# Fitting an antibody to a DUF503 protein

The site on this DUF503 domain-containing protein from Actinomycetota mixes charged side chains with aromatic rings, aliphatic groups and exposed backbone. A binder has to cover nonpolar surface while compensating any polar groups it takes away from water.

Target sequence: MRHRALRLPRPQARRCDRDLRGTGDSTDVGHLHVALHLPACHSLKEKRALIKPILEGARRRYQVAAAEVGYQDKWQRAELGFAAVAGSTAHITDVLQSVERFVWSFPEVDVLEATSGFVDA

Starting antibody Fv: VH: QVQLVQSGAEVKKPGSSVKVSCKASGGTSSSAEIHWVRQAPGQGLEWMGGIEPLIGPADYNQRFKGRVTITADESTSTAYMELSSLRSEDTAVYYCAREGKLSREAFALHYWGQGTLVTVSS VL: DIVMTQTPLSLSVTPGQPASISCRSSQSFSKGNAKRFLHWYLQKPGQSPQLLIYFVSKRASGVPDRFSGSGSGTDFTLKISRVEAEDVGVYYCMQSIYPPYTFGQGTKLEIK

Structure prediction before any mutation:
């Protein structure tokens, strides 16, 4: 039985690191996209102050790649992208669930949508 | 069904340390956050800290100022809370509790251990 | 630290009658993710706490529909539409968005 989130088609524009070359089978790669609303934000400087701790914290605590991937020029919207690599889909799922919980823990942002999936080679 | 089973009651002298264990069973081997909550006799509930077992490190209530250490062993599905420099006011029941795994069930303590009475007396 | 203040601290109720417990926070939970992280627990005599309501209004598994939660901002309420004997114990609210997580001081419910 598949325990994982729905396996998604490759949305190539949303991958942080999709063209790794290796020997033999590829490593399992998972992604998480989180759409945010920033209701109290009134400048791009304020936006960076709100999302920078999220991105840097995710990288440090969970060893994931993290970036703002959408709405870079909007004050009150952000789309954050995260990617995890591990030897099992169960471990990737656990890590990405922890990252999503971490994003939810920031009181001043509002999570609109979170979607995740795996990247096939 | 997730069950949290804690180590047994302990009697301790002031100035010593206690380490309480909390073993999870009946669920997945990977785990949501484990938290520790204590209750002095006749008193309310006090959050001590919590840990993500896969990631660490733990987060602590500053009220305990380095007297508390929370750890986890994923291979045995067991979390630990150690409280040092015990005082008589540390006499309490110590509970472990676990969040729900899904993000929609996180931040609330869905599963609770049976509690461990720690009595500190000379 | 966010202070959660419960009222009343003690409540005696005739079986079959409604009960209402208030929880007020020292800071508003009005924007962003913070508005949903208010929860209610019941500690029956001699037992561990058990989750009743999470995210303000969602009932935990196995909790009867006579329990309901509501509120926003600083003011939250737990209601029991018809109190039964097994409802005796101490009720605690908890916030879990602004560490340290904090509980209300508890409301003891007894049967008259």
């Amino acid at each position: 039985m598949r325990h994982r989130a729905l396996r998604l088609p490759r949305p190539q524009a949303r991958r942080c690191d999709r063209d790794l070359r290796g020997t033999g089978d590829s490593t399992d790669v998972g992604h998480l996209h989180v759409a945010l609303h920033l209701p109290a934000c009134h400048s791009l400087k304020e936006k960076r102050a709100l999302i920078k701790p999220i991105l840097e914290g995710a990288r440090r605590r969970y060893q994931v790649a993290a970036a703002e991937v959408g709405y870079q020029d909007k004050w009150q919207r952000a789309e954050l992208g995260f990617a995890a690599v591990a030897g099992s889909t169960a471990h990737i799922t656990d890590v990405l669930q922890s990252v999503e919980r971490f994003v939810w823990s920031f009181p001043e942002v509002d999570v609109l949508e979170a979607t995740s999936g795996f990247v096939d080679a | 069904q997730v069950q949290l089973v804690q180590s047994g009651a302990e009697v301790k002298k002031p100035g010593s340390s206690v380490k309480v264990s909390c073993k999870a069973s009946g669920g997945t081997s990977s785990s949501a956050e484990i938290h520790w909550v204590r209750q002095a006799p006749g008193q309310g509930l006090e959050w001590m800290g919590g840990i993500e077992p896969l990631i660490g490190p733990a987060d602590y209530n500053q009220r305990f100022k380095g007297r508390v250490t929370i750890t986890a062993d994923e291979s045995t599905s067991t979390a630990y809370m150690e409280l040092s420099s015990l005082r008589s006011e540390d006499t309490a029941v110590y509970y472990c509790a676990r969040e729900g795994k899904l993000s929609r069930e996180a931040f609330a303590l869905h599963y609770w251990g049976q509690g461990t009475l720690v009595t500190v007396s000379s | 630290d966010i202070v959660m203040t419960q009222t009343p601290l003690s409540l005696s109720v005739t079986p079959g009658q409604p009960a209402s417990i208030s929880c007020r926070s020292s800071q508003s939970f009005s924007k962003g993710n913070a508005k949903r992280f208010l929860h209610w627990y019941l500690q029956k005599p001699g037992q561990s706490p058990q989750l009743l309501i999470y995210f303000v209004s969602k009932r935990a598994s196995g909790v009867p529909d006579r329990f309901s939660g509501s509120g926003s901002g600083t003011d939250f309420t737990l209601k029991i539409s018809r109190v039964e004997a097994e409802d005796v114990g101490v009720y605690y609210c908890m916030q879990s968005i602004y560490p340290p997580y904090t509980f209300g001081q508890g409301t003891k419910l007894e049967i008259k």

Every structure and every change in binding described here is computed by a model, not measured. Residues are numbered sequentially along each chain, without a standard antibody scheme. Each variant is built on the best design so far, called the reference, and compared with it.

## Variant 1

Problem: What follows from P57I in heavy-chain CDR-H2?

Solution: Predicted affinity rises sharply, and this variant becomes the reference. Neither proline nor isoleucine makes a steady contact with the target here, so contacts do not explain the gain. Proline restricts the backbone, and replacing it may let the loop settle into a better shape.

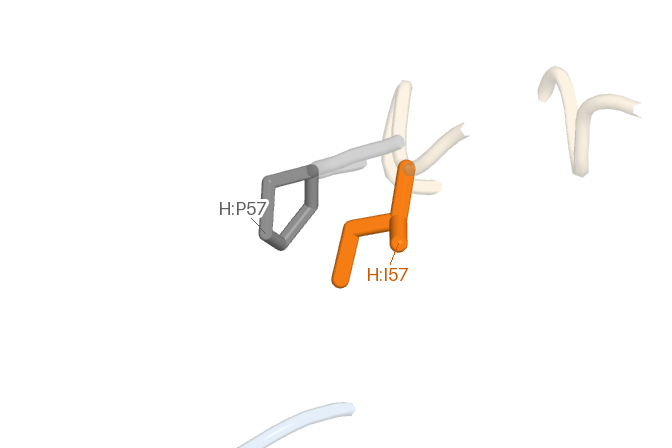
Heavy-chain P57I, with the old side chain gray and the new one orange; target residues, blue in close-ups, are too distant to appear here. These views use one predicted model apiece and draw its polar contacts as dashes; the discussion ignores those that don't recur across predictions.

## Variant 2

Problem: How do two aromatic substitutions, heavy-chain S30F in CDR-H1 and L54Y in CDR-H2, fare together?

Solution: The pair is predicted to diminish binding and is dropped. Heavy-chain Ser30 only grazes target Asp94, and phenylalanine finds no lasting partner. Heavy-chain Leu54 rests against target Tyr62 and Val95, whereas tyrosine lies against His91 and Asp94 and hydrogen-bonds to His91. Trading nonpolar packing for a more polar setting may be costly, as may the approach of heavy-chain Glu74 to the like-charged target Asp94. Neither substitution can be blamed alone.

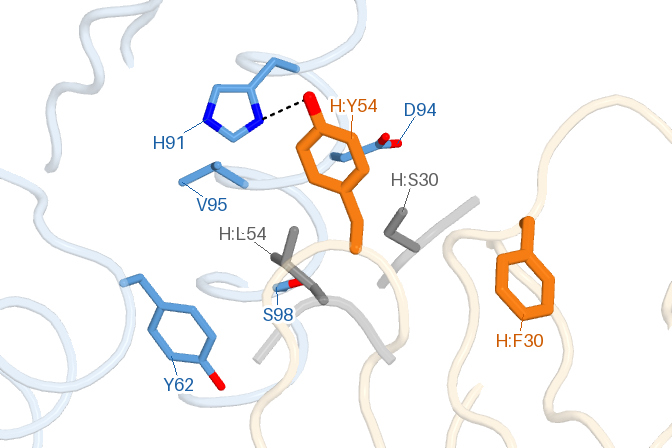
Heavy-chain L54Y and S30F with target Tyr62, His91, Asp94, Val95 and Ser98.

## Variant 3

Problem: What does heavy-chain I55F do by placing a ring in CDR-H2?

Solution: It is predicted to boost binding and is carried forward. Isoleucine contacts target Arg61 and Tyr62, while phenylalanine spans Tyr62, Gln63 and Val95. Nearby, heavy-chain Ile57 now meets target Arg61, and heavy-chain Leu54 reaches target His91. Heavy-chain Glu52 gives up its hydrogen bond to target Tyr62 and settles against Ser98. The broader ring probably fills this largely nonpolar patch more completely.

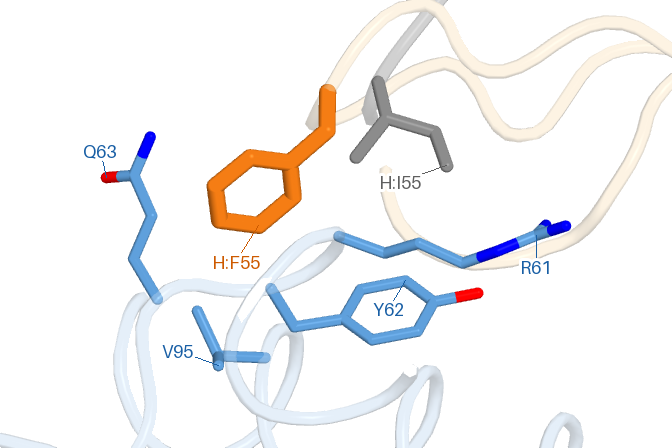
Heavy-chain I55F with target Arg61, Tyr62, Gln63 and Val95.

## Variant 4

Problem: Heavy-chain S30V removes a hydroxyl from CDR-H1. What is the effect?

Solution: The variant ranks about level with the reference, which stays. In this reference, serine hydrogen-bonds to target Asp94, while valine has no stable contact. The bond seems to add little, perhaps because water can serve the aspartate equally well.

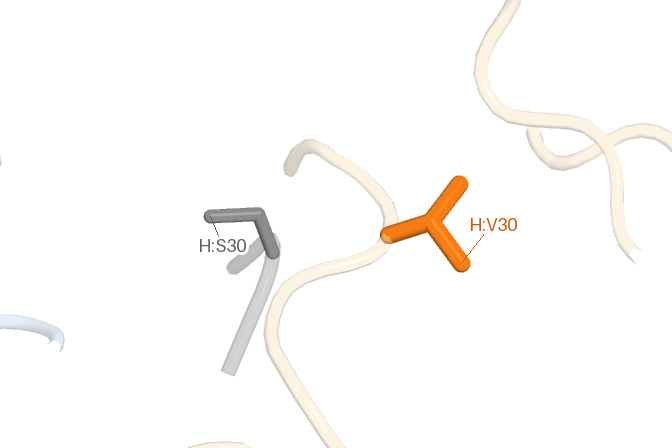
Heavy-chain S30V, with the old binder overlaid on the new pose and no target residue near enough to draw.

## Variant 5

Problem: What happens when heavy-chain E33D shortens an acid in CDR-H1 and heavy-chain L54W enlarges a side chain in CDR-H2?

Solution: Predicted affinity falls steeply, and neither is kept. Aspartate preserves glutamate's packing and salt bridge with target Arg101. Leucine touches target His91, Asp94 and Val95, but tryptophan retains only His91. A poor fit of the bulky indole is a plausible cause, although the shorter acid may contribute.

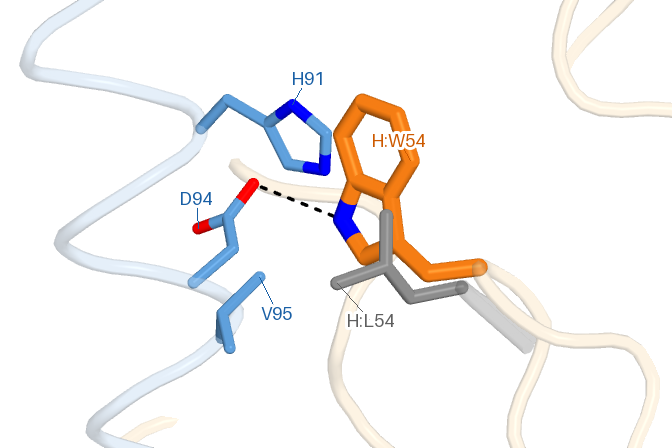
Heavy-chain L54W with target His91, Asp94 and Val95.

## Variant 6

Problem: Heavy-chain E33W and E99R replace acids in CDR-H1 and CDR-H3. How does the design respond?

Solution: It ranks far lower, so the reference stands. Both glutamates form salt bridges with target Arg101. The tryptophan merely brushes target Arg61, and the new arginine puts a positive charge beside Arg101. Heavy-chain Phe107 also loses its contact with that target residue, and heavy-chain Glu52 lets go of target Ser98. Repulsion and lost charge pairing probably outweigh the few contacts gained elsewhere, but the two substitutions are not separated.

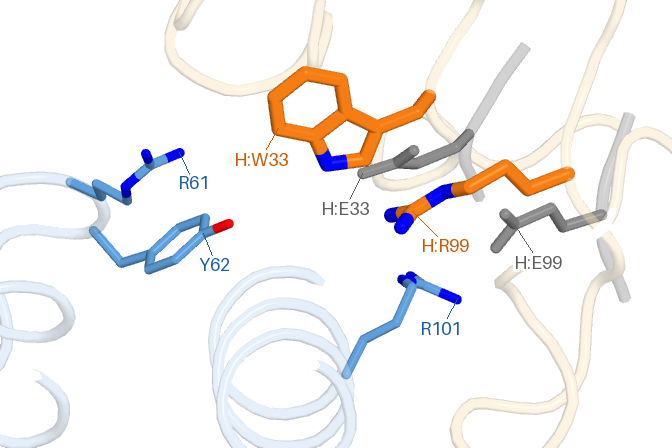
Heavy-chain E33W and E99R with target Arg61, Tyr62 and Arg101.

## Variant 7

Problem: How does light-chain I97F, an aliphatic-to-aromatic change in CDR-L3, compare?

Solution: It is predicted to be harmful and is set aside. Both side chains lie against target Pro107, but their neighbours rearrange. Light-chain Asn33 loses its packing with target Trp104 and a backbone hydrogen bond to Val109, while light-chain Arg36 and Phe37 gain contacts. The larger ring may disturb the seating of CDR-L1.

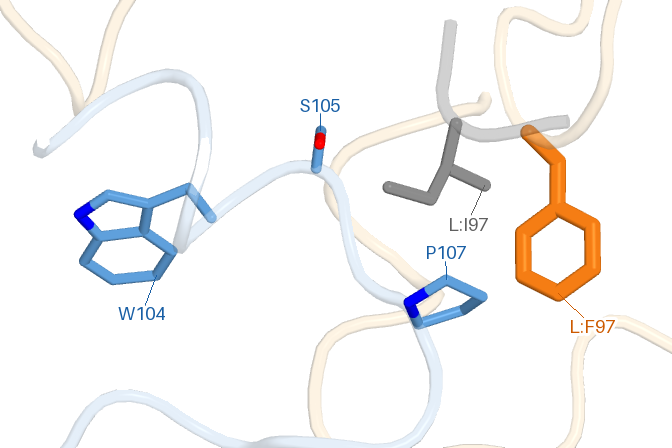
Light-chain I97F with target Trp104, Ser105 and Pro107.

## Variant 8

Problem: What comes of light-chain K31Y in CDR-L1?

Solution: Predicted affinity is essentially unchanged, and lysine stays. Lysine skims target Pro107, whereas tyrosine reaches target Pro39, Ala40 and Glu108. This extra contact may only repay the cost of immobilizing the ring and displacing water.

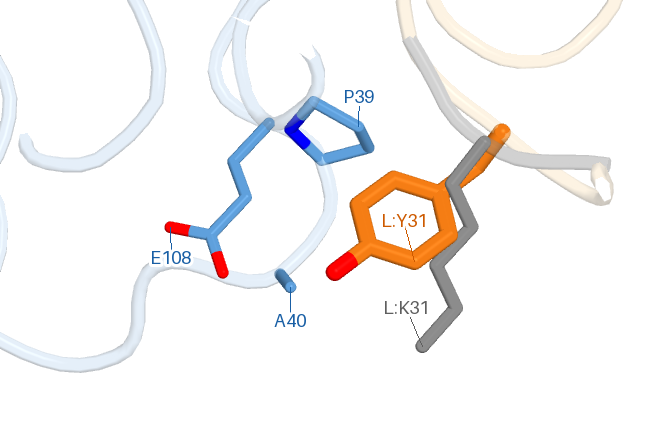
Light-chain K31Y with target Pro39, Ala40 and Glu108.

## Variant 9

Problem: Heavy-chain K101Q removes a positive charge from CDR-H3. Where does it rank?

Solution: It ranks alongside the reference and is not adopted. Lysine lies against target Gln97, which glutamine hardly reaches. Neither that contact nor the charge appears to matter much.

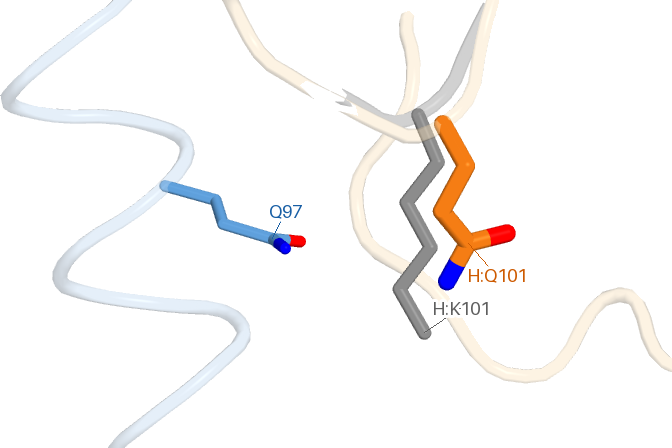
Heavy-chain K101Q with target Gln97.

## Variant 10

Problem: Heavy-chain E33V in CDR-H1 and S103I in CDR-H3 make two polar positions nonpolar. What results?

Solution: The pair is predicted to be helpful and enters the reference. Valine still touches target Arg101 but gives up glutamate's salt bridge. Isoleucine loses serine's hydrogen bond to target Glu100, keeps the packing with Glu100 and Trp104, and adds Arg101. Long charged side chains have hydrocarbon stems, and covering these may repay the lost polar bonds while heavy-chain Glu99 still pairs with the arginine. The credit belongs to the two substitutions jointly.

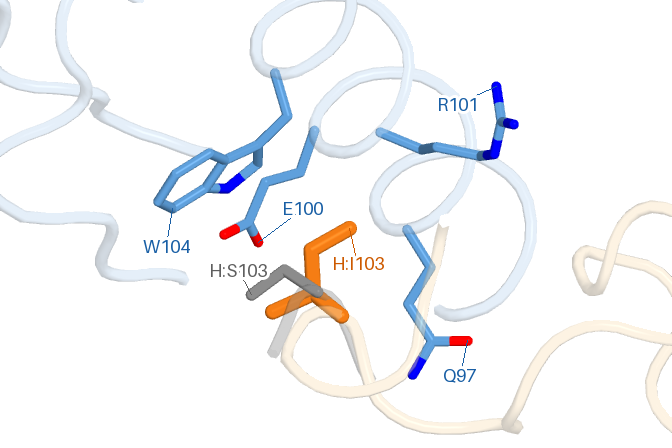
Heavy-chain S103I with target Gln97, Glu100, Arg101 and Trp104.

## Variant 11

Problem: What if light-chain F37L and L38F swap two adjacent CDR-L1 residues?

Solution: Predicted affinity falls, and the original order is retained. Light-chain Phe37 leans on target Trp104, while leucine there makes no consistent contact. Light-chain position 38 has no steady target partner with either residue. Losing the contact between rings is a likely cost, though the second substitution could also alter the loop's support.

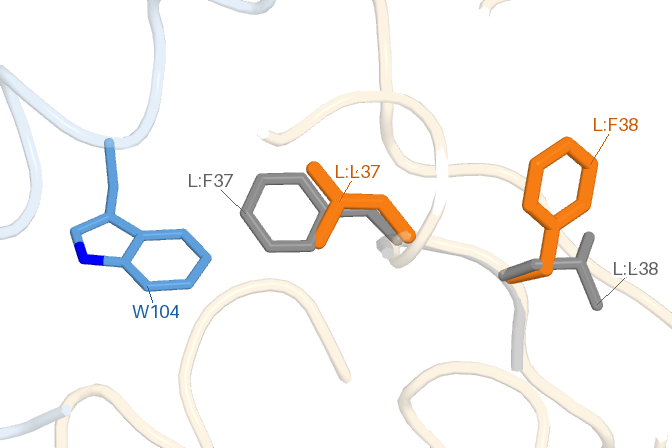
Light-chain F37L and L38F with target Trp104.

## Variant 12

Problem: Light-chain N33L exchanges a CDR-L1 amide for a hydrocarbon of similar size. How does it fare?

Solution: It ranks lower and is discarded. Asparagine hydrogen-bonds to the backbone of target Trp104, Phe106, Val109 and Val111 and nestles against Trp104, while its own backbone bonds to target Pro107 and Val109. Leucine offers only packing against Pro107, which neighbouring light-chain Ala34 stops touching. The likely reason is that a hydrocarbon cannot satisfy these polar backbone groups.

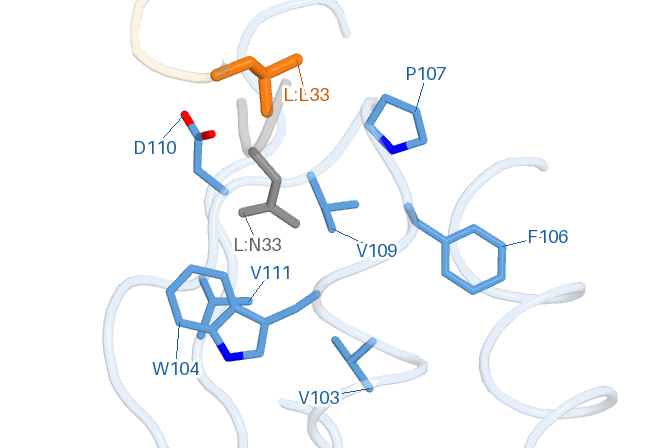
Light-chain N33L with target Trp104, Phe106, Pro107, Val109 and Val111.

## Variant 13

Problem: What about light-chain N33D, which keeps the shape and adds a negative charge?

Solution: This too is predicted to diminish binding, so asparagine remains. Its network gives way to a backbone hydrogen bond with target Asp110, and light-chain Arg36 loses its salt bridge to that residue. An aspartate side chain accepts hydrogen bonds but normally cannot donate them. Together with the leucine result, this suggests that the site needs the amide's donor group.

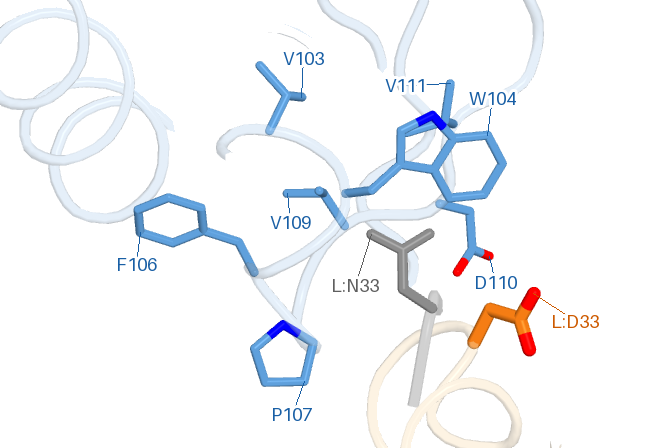
Light-chain N33D with target Trp104, Pro107, Val109, Asp110 and Val111.

## Variant 14

Problem: What does one more carbon do in heavy-chain V33I?

Solution: It is predicted to be harmless but brings no gain, and valine stays. Both of these CDR-H1 side chains sit against target Arg101, so valine apparently already supplies the useful nonpolar contact.

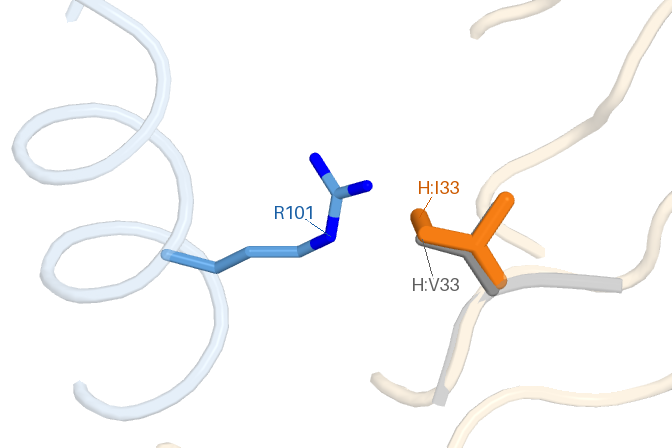
Heavy-chain V33I with target Arg101.

## Variant 15

Problem: Heavy-chain I57L moves a side-chain branch in CDR-H2. What follows?

Solution: Predicted affinity holds steady, and the reference keeps isoleucine. Either isomer rests against target Arg61 and Tyr62, suggesting that the exact branching matters little on this surface.

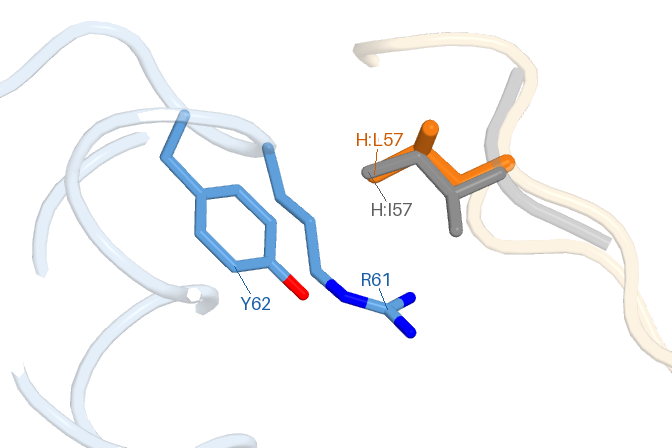
Heavy-chain I57L with target Arg61 and Tyr62.

## Variant 16

Problem: How does CDR-L1 respond when light-chain G32I adds a side chain?

Solution: The variant ranks about the same and is not carried forward. Glycine lightly touches target Pro39, Pro107, Val109 and Asp110. Isoleucine presses on Pro107 and Glu108, and the pose shifts. Light-chain Arg36 gains hydrogen bonds to the backbone of target Trp104 and Val109, but light-chain Asn33 loses its bond to Trp104, and heavy-chain Ser31 leaves target Asp94 and Gln97. Gains and losses appear to cancel.

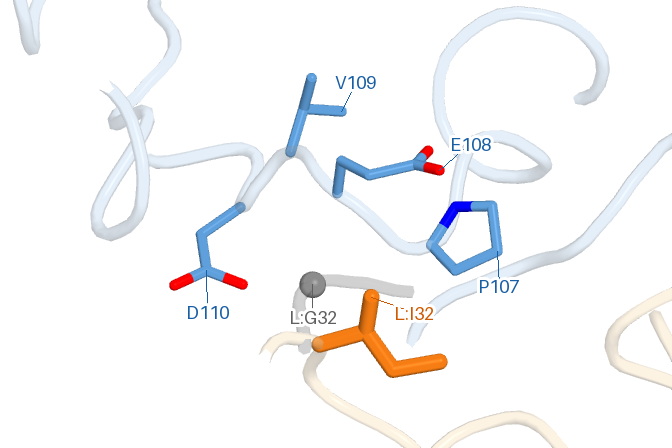
Light-chain G32I with target Pro107, Glu108, Val109 and Asp110.

## Variant 17

Problem: What is the effect of trimming a CDR-L3 side chain with light-chain I97V?

Solution: Predicted binding hardly moves, and the reference is unchanged. Isoleucine sits against target Pro107, while valine only grazes Ser105 and Pro107. Given the earlier phenylalanine result, this position seems to tolerate a smaller residue more readily than a larger one.

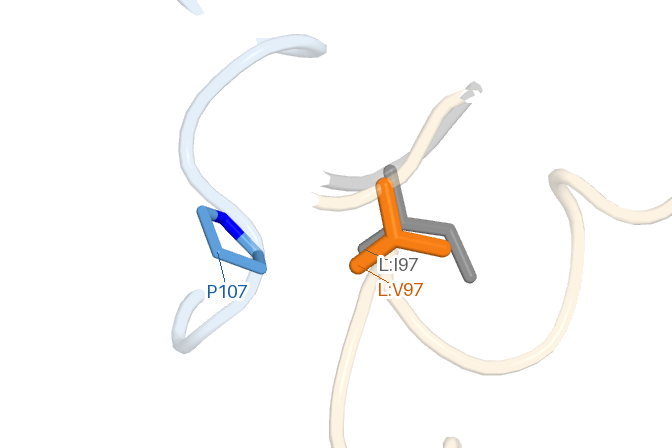
Light-chain I97V with target Pro107.

## The resulting design

The best design is variant 10, which carries heavy-chain E33V, I55F, P57I and S103I with the starting light chain. It ranks far higher than the start, and its interface is predicted with confidence.

Final sequences: VH: QVQLVQSGAEVKKPGSSVKVSCKASGGTSSSAVIHWVRQAPGQGLEWMGGIEPLFGIADYNQRFKGRVTITADESTSTAYMELSSLRSEDTAVYYCAREGKLIREAFALHYWGQGTLVTVSS VL: DIVMTQTPLSLSVTPGQPASISCRSSQSFSKGNAKRFLHWYLQKPGQSPQLLIYFVSKRASGVPDRFSGSGSGTDFTLKISRVEAEDVGVYYCMQSIYPPYTFGQGTKLEIK

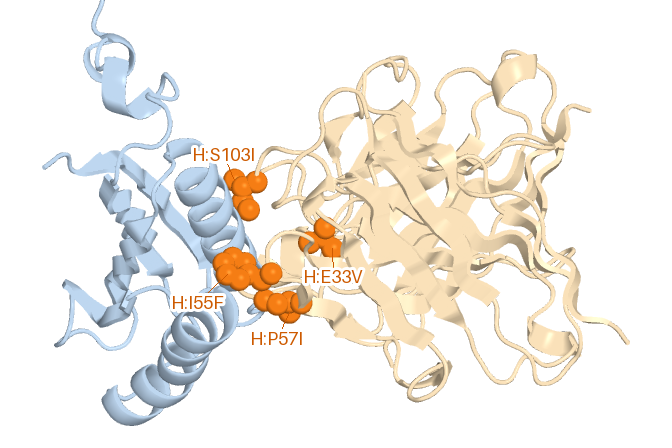
The whole final complex, with the target pale blue, the binder pale orange and side chains that differ from the start as orange spheres.

## What this target wants

Around target Arg61, Tyr62 and Val95, the predictions favor nonpolar CDR-H2 side chains: heavy-chain Leu54, Phe55, and isoleucine or leucine at 57. Replacing proline at 57 gives the largest predicted gain, possibly through loop shape. Large aromatics at heavy-chain 54 appear only in lower-ranked pairs and deserve caution.

Around target Arg101, the favored arrangement combines one acid, heavy-chain Glu99, with nonpolar cover from heavy-chain Ile103, Phe107, and valine or isoleucine at 33. A positive charge beside this arginine is probably best avoided.

From target Trp104 to Val111, the predictions favor light-chain Asn33 for hydrogen bonds to the backbone, light-chain Phe37 against the tryptophan, and a modest aliphatic residue at light-chain 97. They disfavor replacing that asparagine with leucine or aspartate, or placing phenylalanine at 97. Heavy-chain positions 30 and 101 and light-chain positions 31 and 32 accept the single substitutions tried with little change in predicted binding.